Researcher: The target is a PucR family transcriptional regulator from the Bacillus cereus group.

Target sequence: FLTLTIDNLRSSPELMHTLRLFIYYNQSYKQTAQQLHRHINTVHYRLKNIEEYTGLDPKQFKDLNILYFSLLLLDNQTKKNDIND

Starting minibinder: SDEVKEFFKKQRPELVEFFVKYGIDVRPLDKEMDAFQVHKLRNLRDNREDFGISEEEFEENLEFYEEFREFFEELIELVEEEEEALEEEEEQ

The two are predicted to dock like this:
């Protein structure tokens, strides 16, 4: 059972989804906002909340690495739980 | 950097248990992280002005990348050693 830096985001699907899109679109606020069908200011606001919940700033390379690694771990943990169900 | 070392020091025991106990392959995750890191570093290098980072900041990110790669190499070794030890006990 892993303790993940993103555990505090699990209750916030919108923040989690925004983080995944931000990573996918190479930290592009514009493309992330377009995919969410939201104003770019919403993306800025959500990234601030992500930093508040995790202590990690998605704009910083080092922090983004830890966030992405945590997402990969979560995805692998979820796959195991789904199989065992 | 000290941030990377502290993060991995706290996570390493739980990660070995995670991969060994649940039979999750470490190597695909290592490859995925490496691809992600290389892609981001190339993007930062090629677009440094857009990201607003100095050459020194870029070099710090390269150092972080190298430390991250060392963490994965150590993690893979530890996981494989534990898996091998468990297999020997089962066969004995």
């Amino acid at each position: 059972f892993l303790t993940l830096t993103i555990d505090n985001l699990r209750s916030s699907p919108e923040l989690m989804h925004t983080l995944r899109l931000f990573i996918y679109y190479n930290q592009s606020y514009k493309q992330t906002a377009q995919q969410l069908h939201r104003h770019i200011n919403t993306v800025h606001y959500r990234l601030k909340n992500i930093e508040e919940y995790t202590g990690l700033d998605p704009k910083q390379f080092k922090d983004l690495n830890i966030l992405y690694f945590s997402l990969l771990l979560l995805d692998n943990q979820t796959k195991k739980n789904d199989i065992n169900d | 950097s000290d941030e990377v070392k502290e993060f991995f020091k706290k996570q390493r025991p739980e990660l070995v248990e995670f991969f060994v106990k649940y039979g999750i392959d470490v190597r695909p995750l290592d490859k995925e992280m490496d691809a992600f890191q290389v892609h981001k570093l190339r993007n930062l290098r090629d677009n440094r002005e857009d990201f607003g980072i100095s050459e020194e900041e870029f070099e710090e990110n390269l150092e972080f990348y190298e430390e991250f790669r060392e963490f994965f190499e150590e993690l893979i070794e530890l996981v494989e050693e534990e898996e091998e030890a468990l297999e020997e006990e089962e066969e004995q």

Modeller: All structures here are computed, so every effect on binding is a prediction, not a measurement.

Researcher: What happens with tryptophan in place of the binder's Phe18 and Phe19, threonine in place of Glu60 and leucine in place of Phe64? In helix 1, both phenylalanines touch target Leu73, and Phe18 also reaches Gln77. In helix 3, Glu60 grazes target Lys62, while Phe64 meets target Phe61, Lys62 and Asn65.

Modeller: The variant is predicted to bind much worse, with no reliable placement on the target. The tryptophans may be too bulky, but their effect can't be separated from the other replacements.

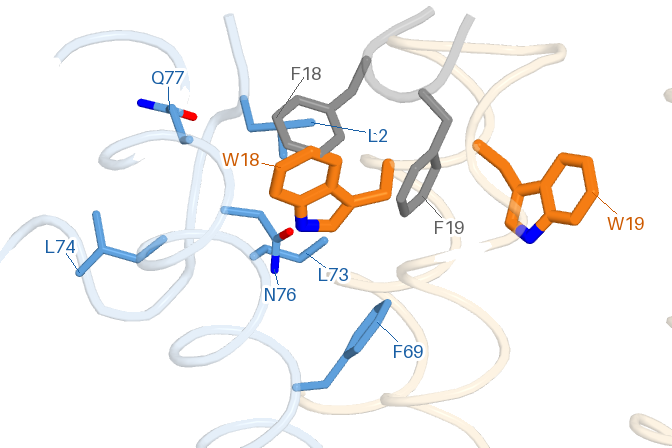
Tryptophan in place of Phe18 and Phe19, overlaid on the earlier pose near target Leu73 and Gln77, with old side chains gray, new ones orange and target residues blue. In every panel, a dashed line is a polar contact in that particular model; the description keeps to bonds found in a majority of the models.

Researcher: And arginine in place of Leu29, which rests against target Leu72 and Asn76 from helix 2?

Modeller: Predicted affinity decreases sharply, and the binding position becomes uncertain. Burying a charge against target Leu72 is probably costly.

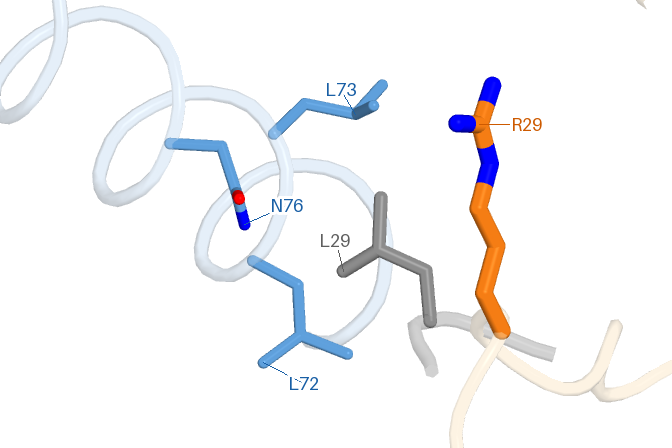
Arginine in place of Leu29, overlaid on the earlier pose near target Leu72, Leu73 and Asn76.

Researcher: Glu14 in helix 1 only brushes target Leu2. What does methionine in its place do?

Modeller: Predicted affinity is about the same, so Glu14 stays. Methionine merely grazes target Phe1, apparently burying too little surface to matter.

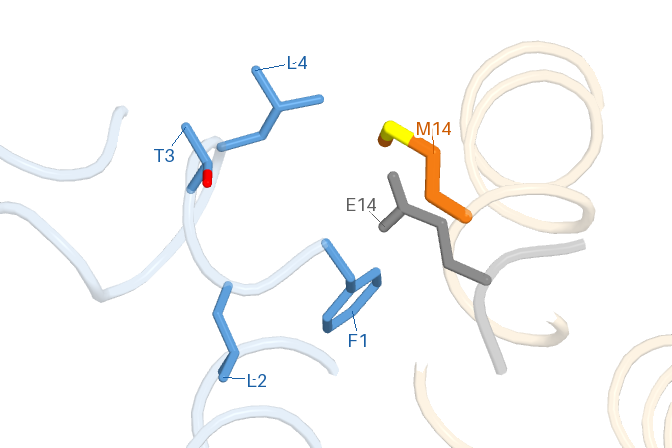
Methionine in place of Glu14, near target Phe1 and Leu2.

Researcher: What about tyrosine in place of Phe51, a loop residue in faint contact with target Gln27?

Modeller: That is predicted to strengthen binding, and the variant becomes the working design. Tyr51 lies against target Gln27 and hydrogen-bonds to the backbone of target Asn26, so the added hydroxyl likely anchors the loop. Binder Asn43 also gains contact with Asn26, and Glu14 bonds to target Thr3.

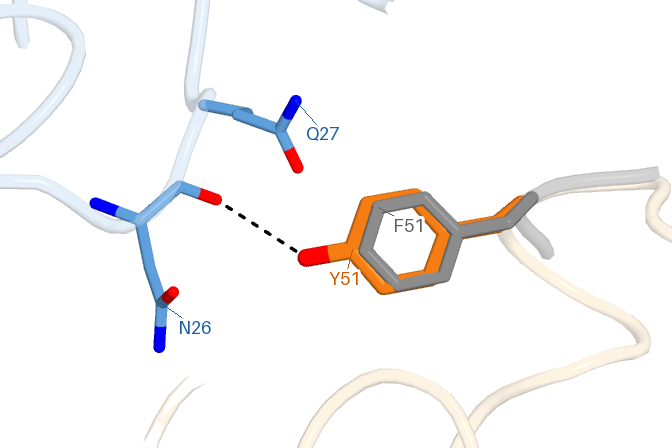
Tyrosine in place of Phe51, beside target Asn26 and Gln27.

Researcher: Gln37 in helix 2 touches target Asn65 and hydrogen-bonds to it. How does methionine fare in its place?

Modeller: It is expected to reduce affinity and is dropped. Methionine still touches Asn65 but lacks the hydrogen bond. Tyr51 also loses its bond to target Asn26, and binder Lys40 and Asn43 lose packing, suggesting a wider disturbance of this polar patch.

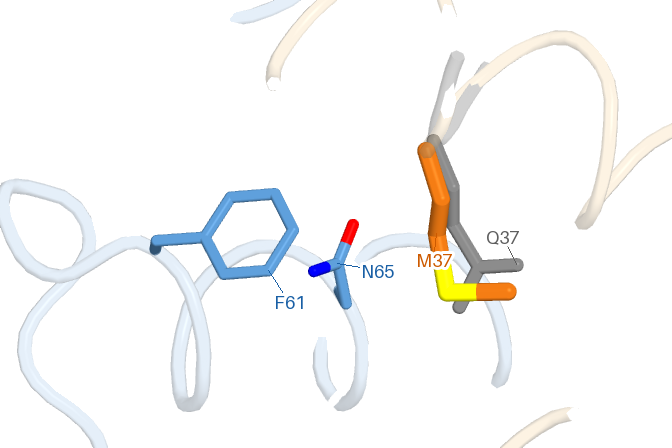
Methionine in place of Gln37, near target Phe61 and Asn65.

Researcher: Does lysine in place of Glu60 matter? That helix 3 glutamate just reaches target Lys62.

Modeller: Predicted binding hardly changes, and Glu60 stays. The lysine finds no lasting contact, while binder Glu14 loses its bond to target Thr3 and Leu29 its packing against target Asn76. Tolerating a charge reversal suggests this position contributes little.

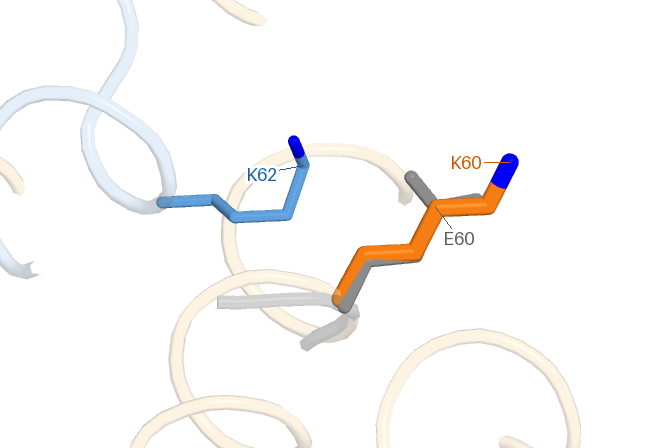
Lysine in place of Glu60, near target Lys62.

Researcher: What about serine in place of Phe64, the helix 3 ring against target Phe61, Lys62 and Asn65?

Modeller: It is predicted to destabilize the complex and isn't kept. Serine retains only the Phe61 contact. Binder Val4 and Phe68 gain contacts, but at target Asn65, Phe36 loses its packing and Gln37 its hydrogen bond. A small polar side chain may support this area poorly.

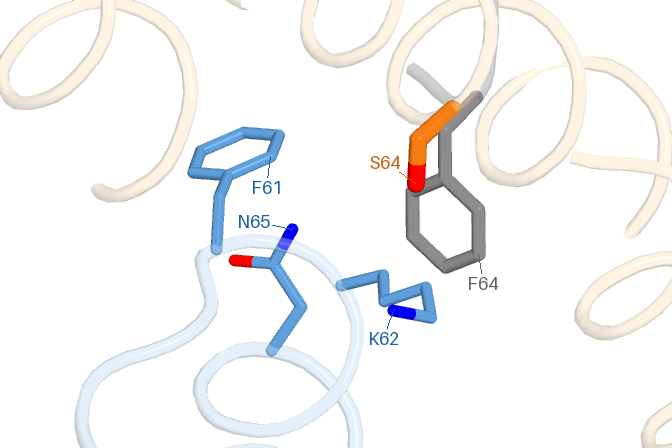
Serine in place of Phe64, near target Phe61, Lys62 and Asn65.

Researcher: Take isoleucine in place of Phe36, tyrosine in place of Phe68, leucine in place of Phe72 and glutamate in place of Leu75. Phe36 in helix 2 contacts target Ile23, Leu64, Asn65 and Tyr68. The others, in helix 3, touch target Phe69, Leu75 only lightly.

Modeller: Together they are predicted to weaken binding greatly, leaving no dependable pose. Shrinking two rings and adding charge beside a hydrophobic patch could both contribute.

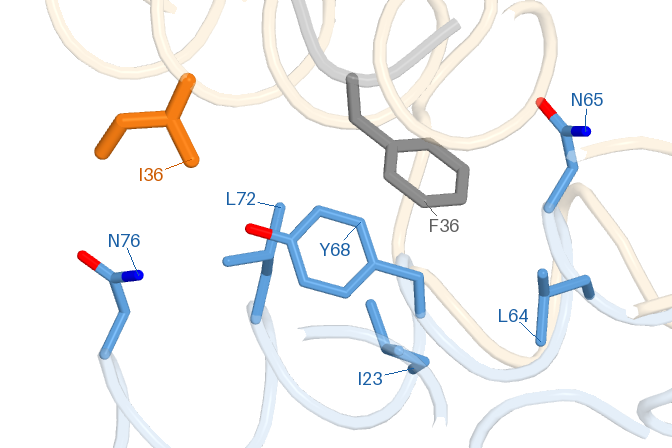
Isoleucine in place of Phe36, overlaid on the earlier pose near target Ile23, Leu64, Asn65 and Tyr68.

Researcher: And just isoleucine in place of Phe68, which leans on target Phe69?

Modeller: Predicted affinity decreases, so Phe68 stays. Isoleucine makes no consistent target contact, probably because it lacks the ring's reach. Glu14 loses its bond to target Thr3, and new contacts from binder Val4 and Phe7 apparently don't compensate.

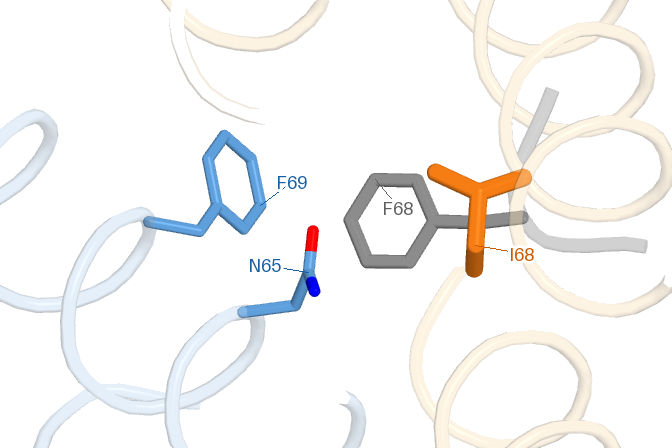
Isoleucine in place of Phe68, near target Asn65 and Phe69.

Researcher: In helix 2, consider isoleucine in place of Leu29, methionine in place of Gln37, leucine in place of Lys40 and tyrosine in place of Leu44. Leu29 touches target Leu72 and Asn76, and Gln37 bonds to target Asn65. Lys40 bonds to target Asn26 and Gln27 and, like Leu44, touches target Phe61.

Modeller: This variant is predicted to bind better and becomes the working design. Ile29 adds contact with target Phe69, as does binder Phe71. Met37 spans target Phe61 and Asn65, and Leu40 lies against Asn26, Gln27 and Phe61. Tyr44 keeps the Phe61 contact and hydrogen-bonds to target Gln27.

Nonpolar packing around Phe61, with tyrosine taking over a bond from lysine, may explain the gain, though no single replacement can be credited. Met37 alone is predicted to weaken binding, so it either depends on its neighbours or is outweighed by them.

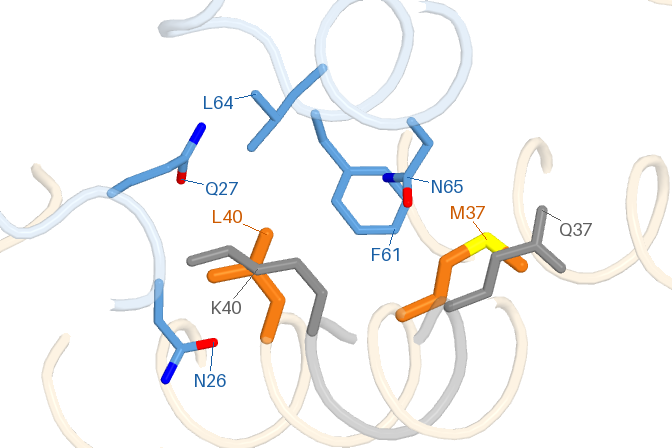
Leucine in place of Lys40 and methionine in place of Gln37, near target Asn26, Gln27, Phe61 and Asn65.

Researcher: What about methionine in place of Phe7, arginine in place of Gln11, lysine in place of Phe36 and leucine in place of Phe64? In helix 1, Phe7 grazes target Leu2 and Gln11 touches target Phe1. Phe36 sits among target Ile23, Leu64, Asn65 and Tyr68, and Phe64 meets target Phe61 and Lys62.

Modeller: They are expected to reduce affinity severely, and no trustworthy pose emerges. Lysine in the largely hydrophobic site of Phe36 is a plausible cause, but it isn't isolated.

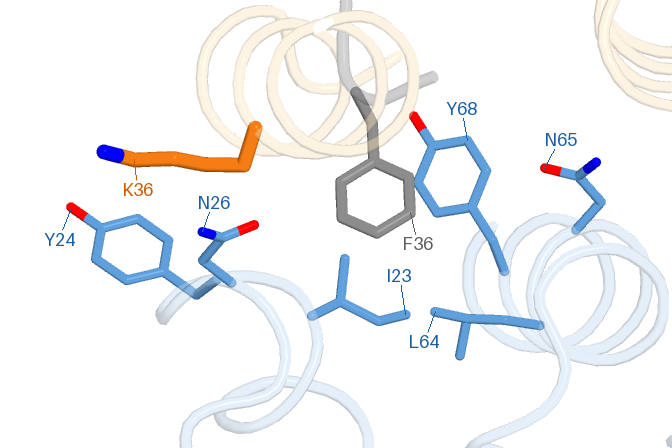
Lysine in place of Phe36, near target Ile23, Leu64, Asn65 and Tyr68.

Researcher: And proline in place of Phe64, against target Phe61 and Lys62?

Modeller: Predicted affinity is roughly unchanged, and the working design keeps Phe64. Proline touches only Phe61, and Phe68 loses target Phe69, but binder Glu3 and Val4 pick up Lys62 and binder Phe8 reaches Phe69. Proline usually strains a helix, yet these contacts and its nonpolar ring may compensate in a way serine cannot.

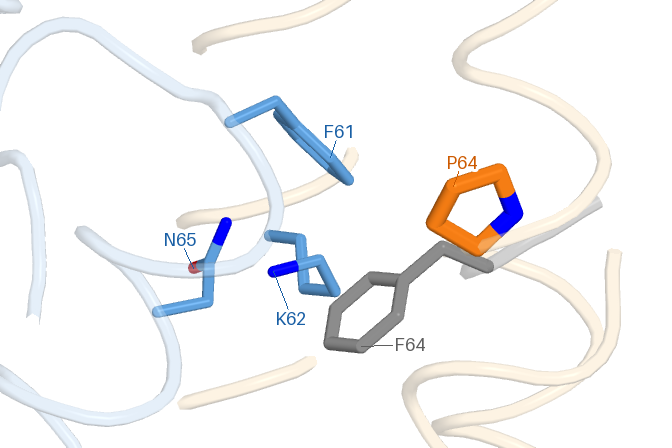
Proline in place of Phe64, near target Phe61, Lys62 and Asn65.

Researcher: Tyr22 in helix 1 rests on target Gln77 and hydrogen-bonds to it. What if asparagine takes its place?

Modeller: The variant is predicted to bind about as well and isn't adopted. Asparagine only skims target Gln77 and Lys80, while Tyr44 gains packing against target Gln27. The lost bond may be worth little because water can replace it.

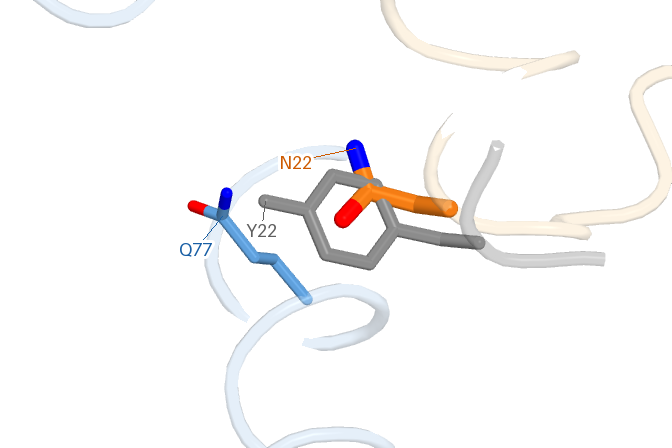
Asparagine in place of Tyr22, near target Gln77.

Researcher: And asparagine in place of Tyr44, which bonds to target Gln27 and touches target Phe61?

Modeller: That is predicted to weaken binding, so Tyr44 stays. Asparagine loses the bond and scarcely reaches Phe61. It is probably too short to serve either partner.

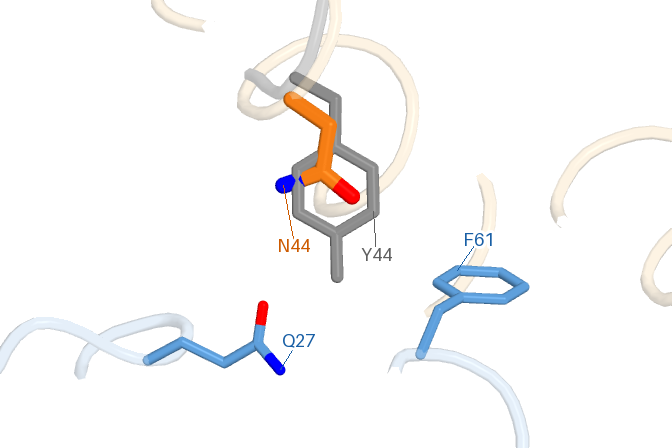
Asparagine in place of Tyr44, near target Gln27 and Phe61.

Researcher: Consider glutamine in place of Phe18, tyrosine in place of Ile24, histidine in place of Ile29 and phenylalanine in place of Met33. Phe18 contacts target Leu73 and Gln77, and loop residue Ile24 contacts target Asn76 and Lys80. In helix 2, Ile29 and Met33 share target Phe69 and Leu72, among other partners.

Modeller: Predicted affinity decreases steeply, with no credible binding position. Added polarity and bulk may spoil the fit along this target helix, though individual effects are unknown.

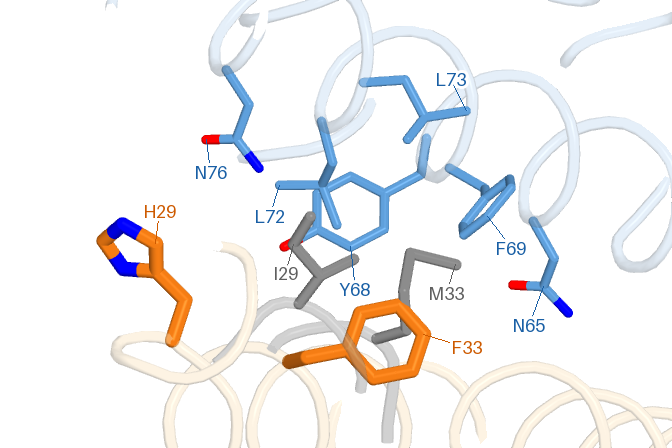
Phenylalanine in place of Met33 and histidine in place of Ile29, near target Tyr68, Phe69, Leu72 and Asn76.

Researcher: What about isoleucine in place of Val4, in helix 1, which brushes target Lys62?

Modeller: No real change in affinity is expected, and Val4 stays. Isoleucine has no persistent target contact, which suggests a peripheral position. Binder Gly23 and Ile24 lose their hold on target Lys80 at little apparent cost.

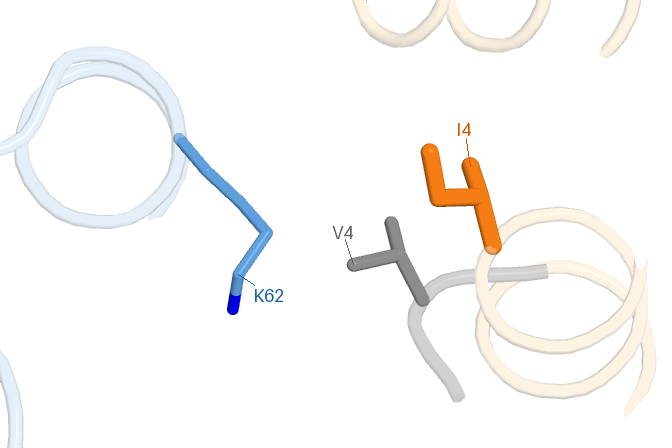
Isoleucine in place of Val4, near target Lys62.

Researcher: Take methionine in place of Ile24, aspartate in place of Met33, isoleucine in place of Leu41 and alanine in place of Tyr51. Ile24 touches target Asn76 and Lys80, and Met33 covers target Asn65, Tyr68, Phe69 and Leu72. Leu41 in helix 2 meets target Phe61, and Tyr51 bonds to target Asn26.

Modeller: The combination is predicted to destabilize the complex greatly, and its contacts can't be assigned reliably. Burying aspartate and removing the tyrosine's bond are both possible causes.

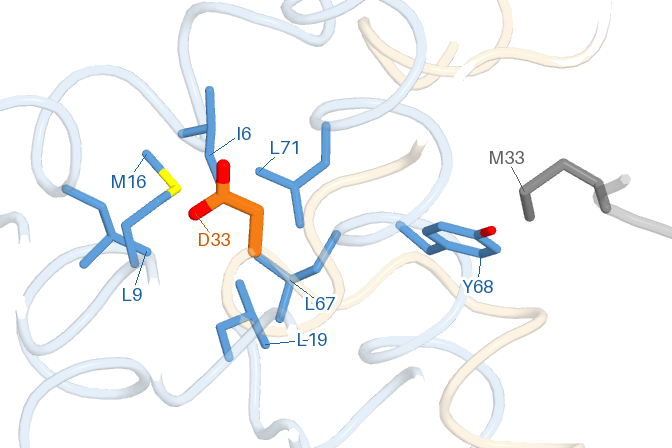
Aspartate in place of Met33, overlaid on the earlier pose, with target residues including Leu67, Tyr68 and Leu71.

Researcher: How about phenylalanine in place of Tyr22, leucine in place of Ile24, methionine in place of Ile29 and histidine in place of Phe64? Tyr22 bonds to target Gln77, the isoleucines together cover target Phe69, Leu72, Asn76 and Lys80, and Phe64 meets target Phe61 and Lys62.

Modeller: The variant is predicted to bind far worse. The replacements are mostly conservative, and without a reliable pose, the contacts don't explain the loss.

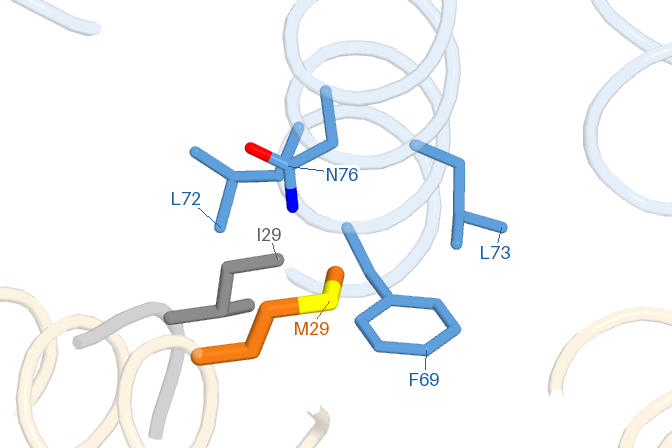
Methionine in place of Ile29, near target Phe69, Leu72, Leu73 and Asn76.

Researcher: And asparagine in place of Glu14, leucine in place of Ile29, proline in place of Leu40 and methionine in place of Phe71? Glu14 bonds to the backbone of target Phe1, and Leu40 touches target Asn26, Gln27 and Phe61. Ile29 and, from helix 3, Phe71 both meet target Phe69.

Modeller: This set is expected to reduce affinity greatly, with no convincing pose. Proline may disrupt helix 2 at the interface, though that isn't isolated. Leucine at 29 seems a less likely cause, since earlier designs accommodate it.

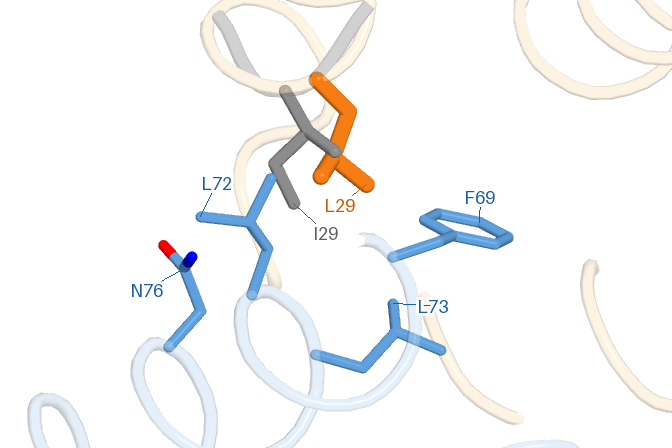
Leucine in place of Ile29, overlaid on the earlier pose near target Phe69, Leu72 and Asn76.

Researcher: Which design comes out best overall?

Modeller: The working design carrying Ile29, Met37, Leu40, Tyr44 and Tyr51, which is predicted to bind far better than the start and has a confidently modelled interface.

Final sequence: SDEVKEFFKKQRPELVEFFVKYGIDVRPIDKEMDAFMVHLLRNYRDNREDYGISEEEFEENLEFYEEFREFFEELIELVEEEEEALEEEEEQ

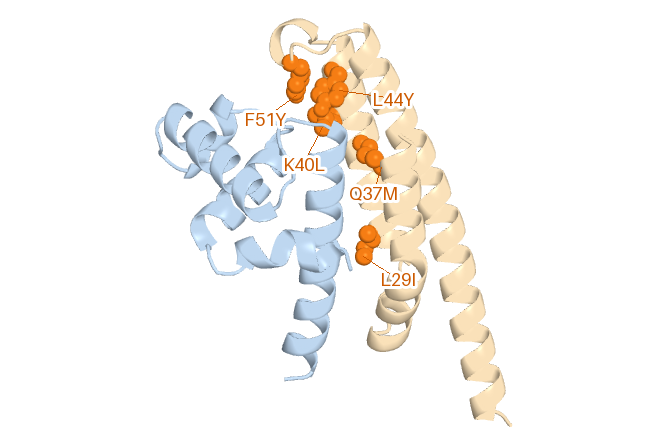
The final complex, with the target pale blue, the binder pale orange and side chains that differ from the start as orange spheres.

Researcher: So what does this target want from a binder?

Modeller: The predictions favor a hydrophobic face centred on helix 2. That means an aliphatic residue at binder position 29, with Met33 and Phe36, against target Tyr68, Phe69 and Leu72, and Met37, Leu40 and Leu41 around target Phe61. Binder Phe18 and Phe19 cover target Leu73, and position 68 favors a ring that reaches target Phe69. Tyrosines at 44 and 51 supply hydrogen bonds to target Gln27 and the Asn26 backbone.

Binder positions 4, 14, 22 and 60 tolerate the single replacements tried, while 64 accepts proline but not serine. The predictions argue against arginine at 29, shorter side chains at 44 and 68, and giving up the Gln37 bond without other changes. Charges at 33 or 36 and proline at 40 also look risky, though that evidence comes only from combined replacements.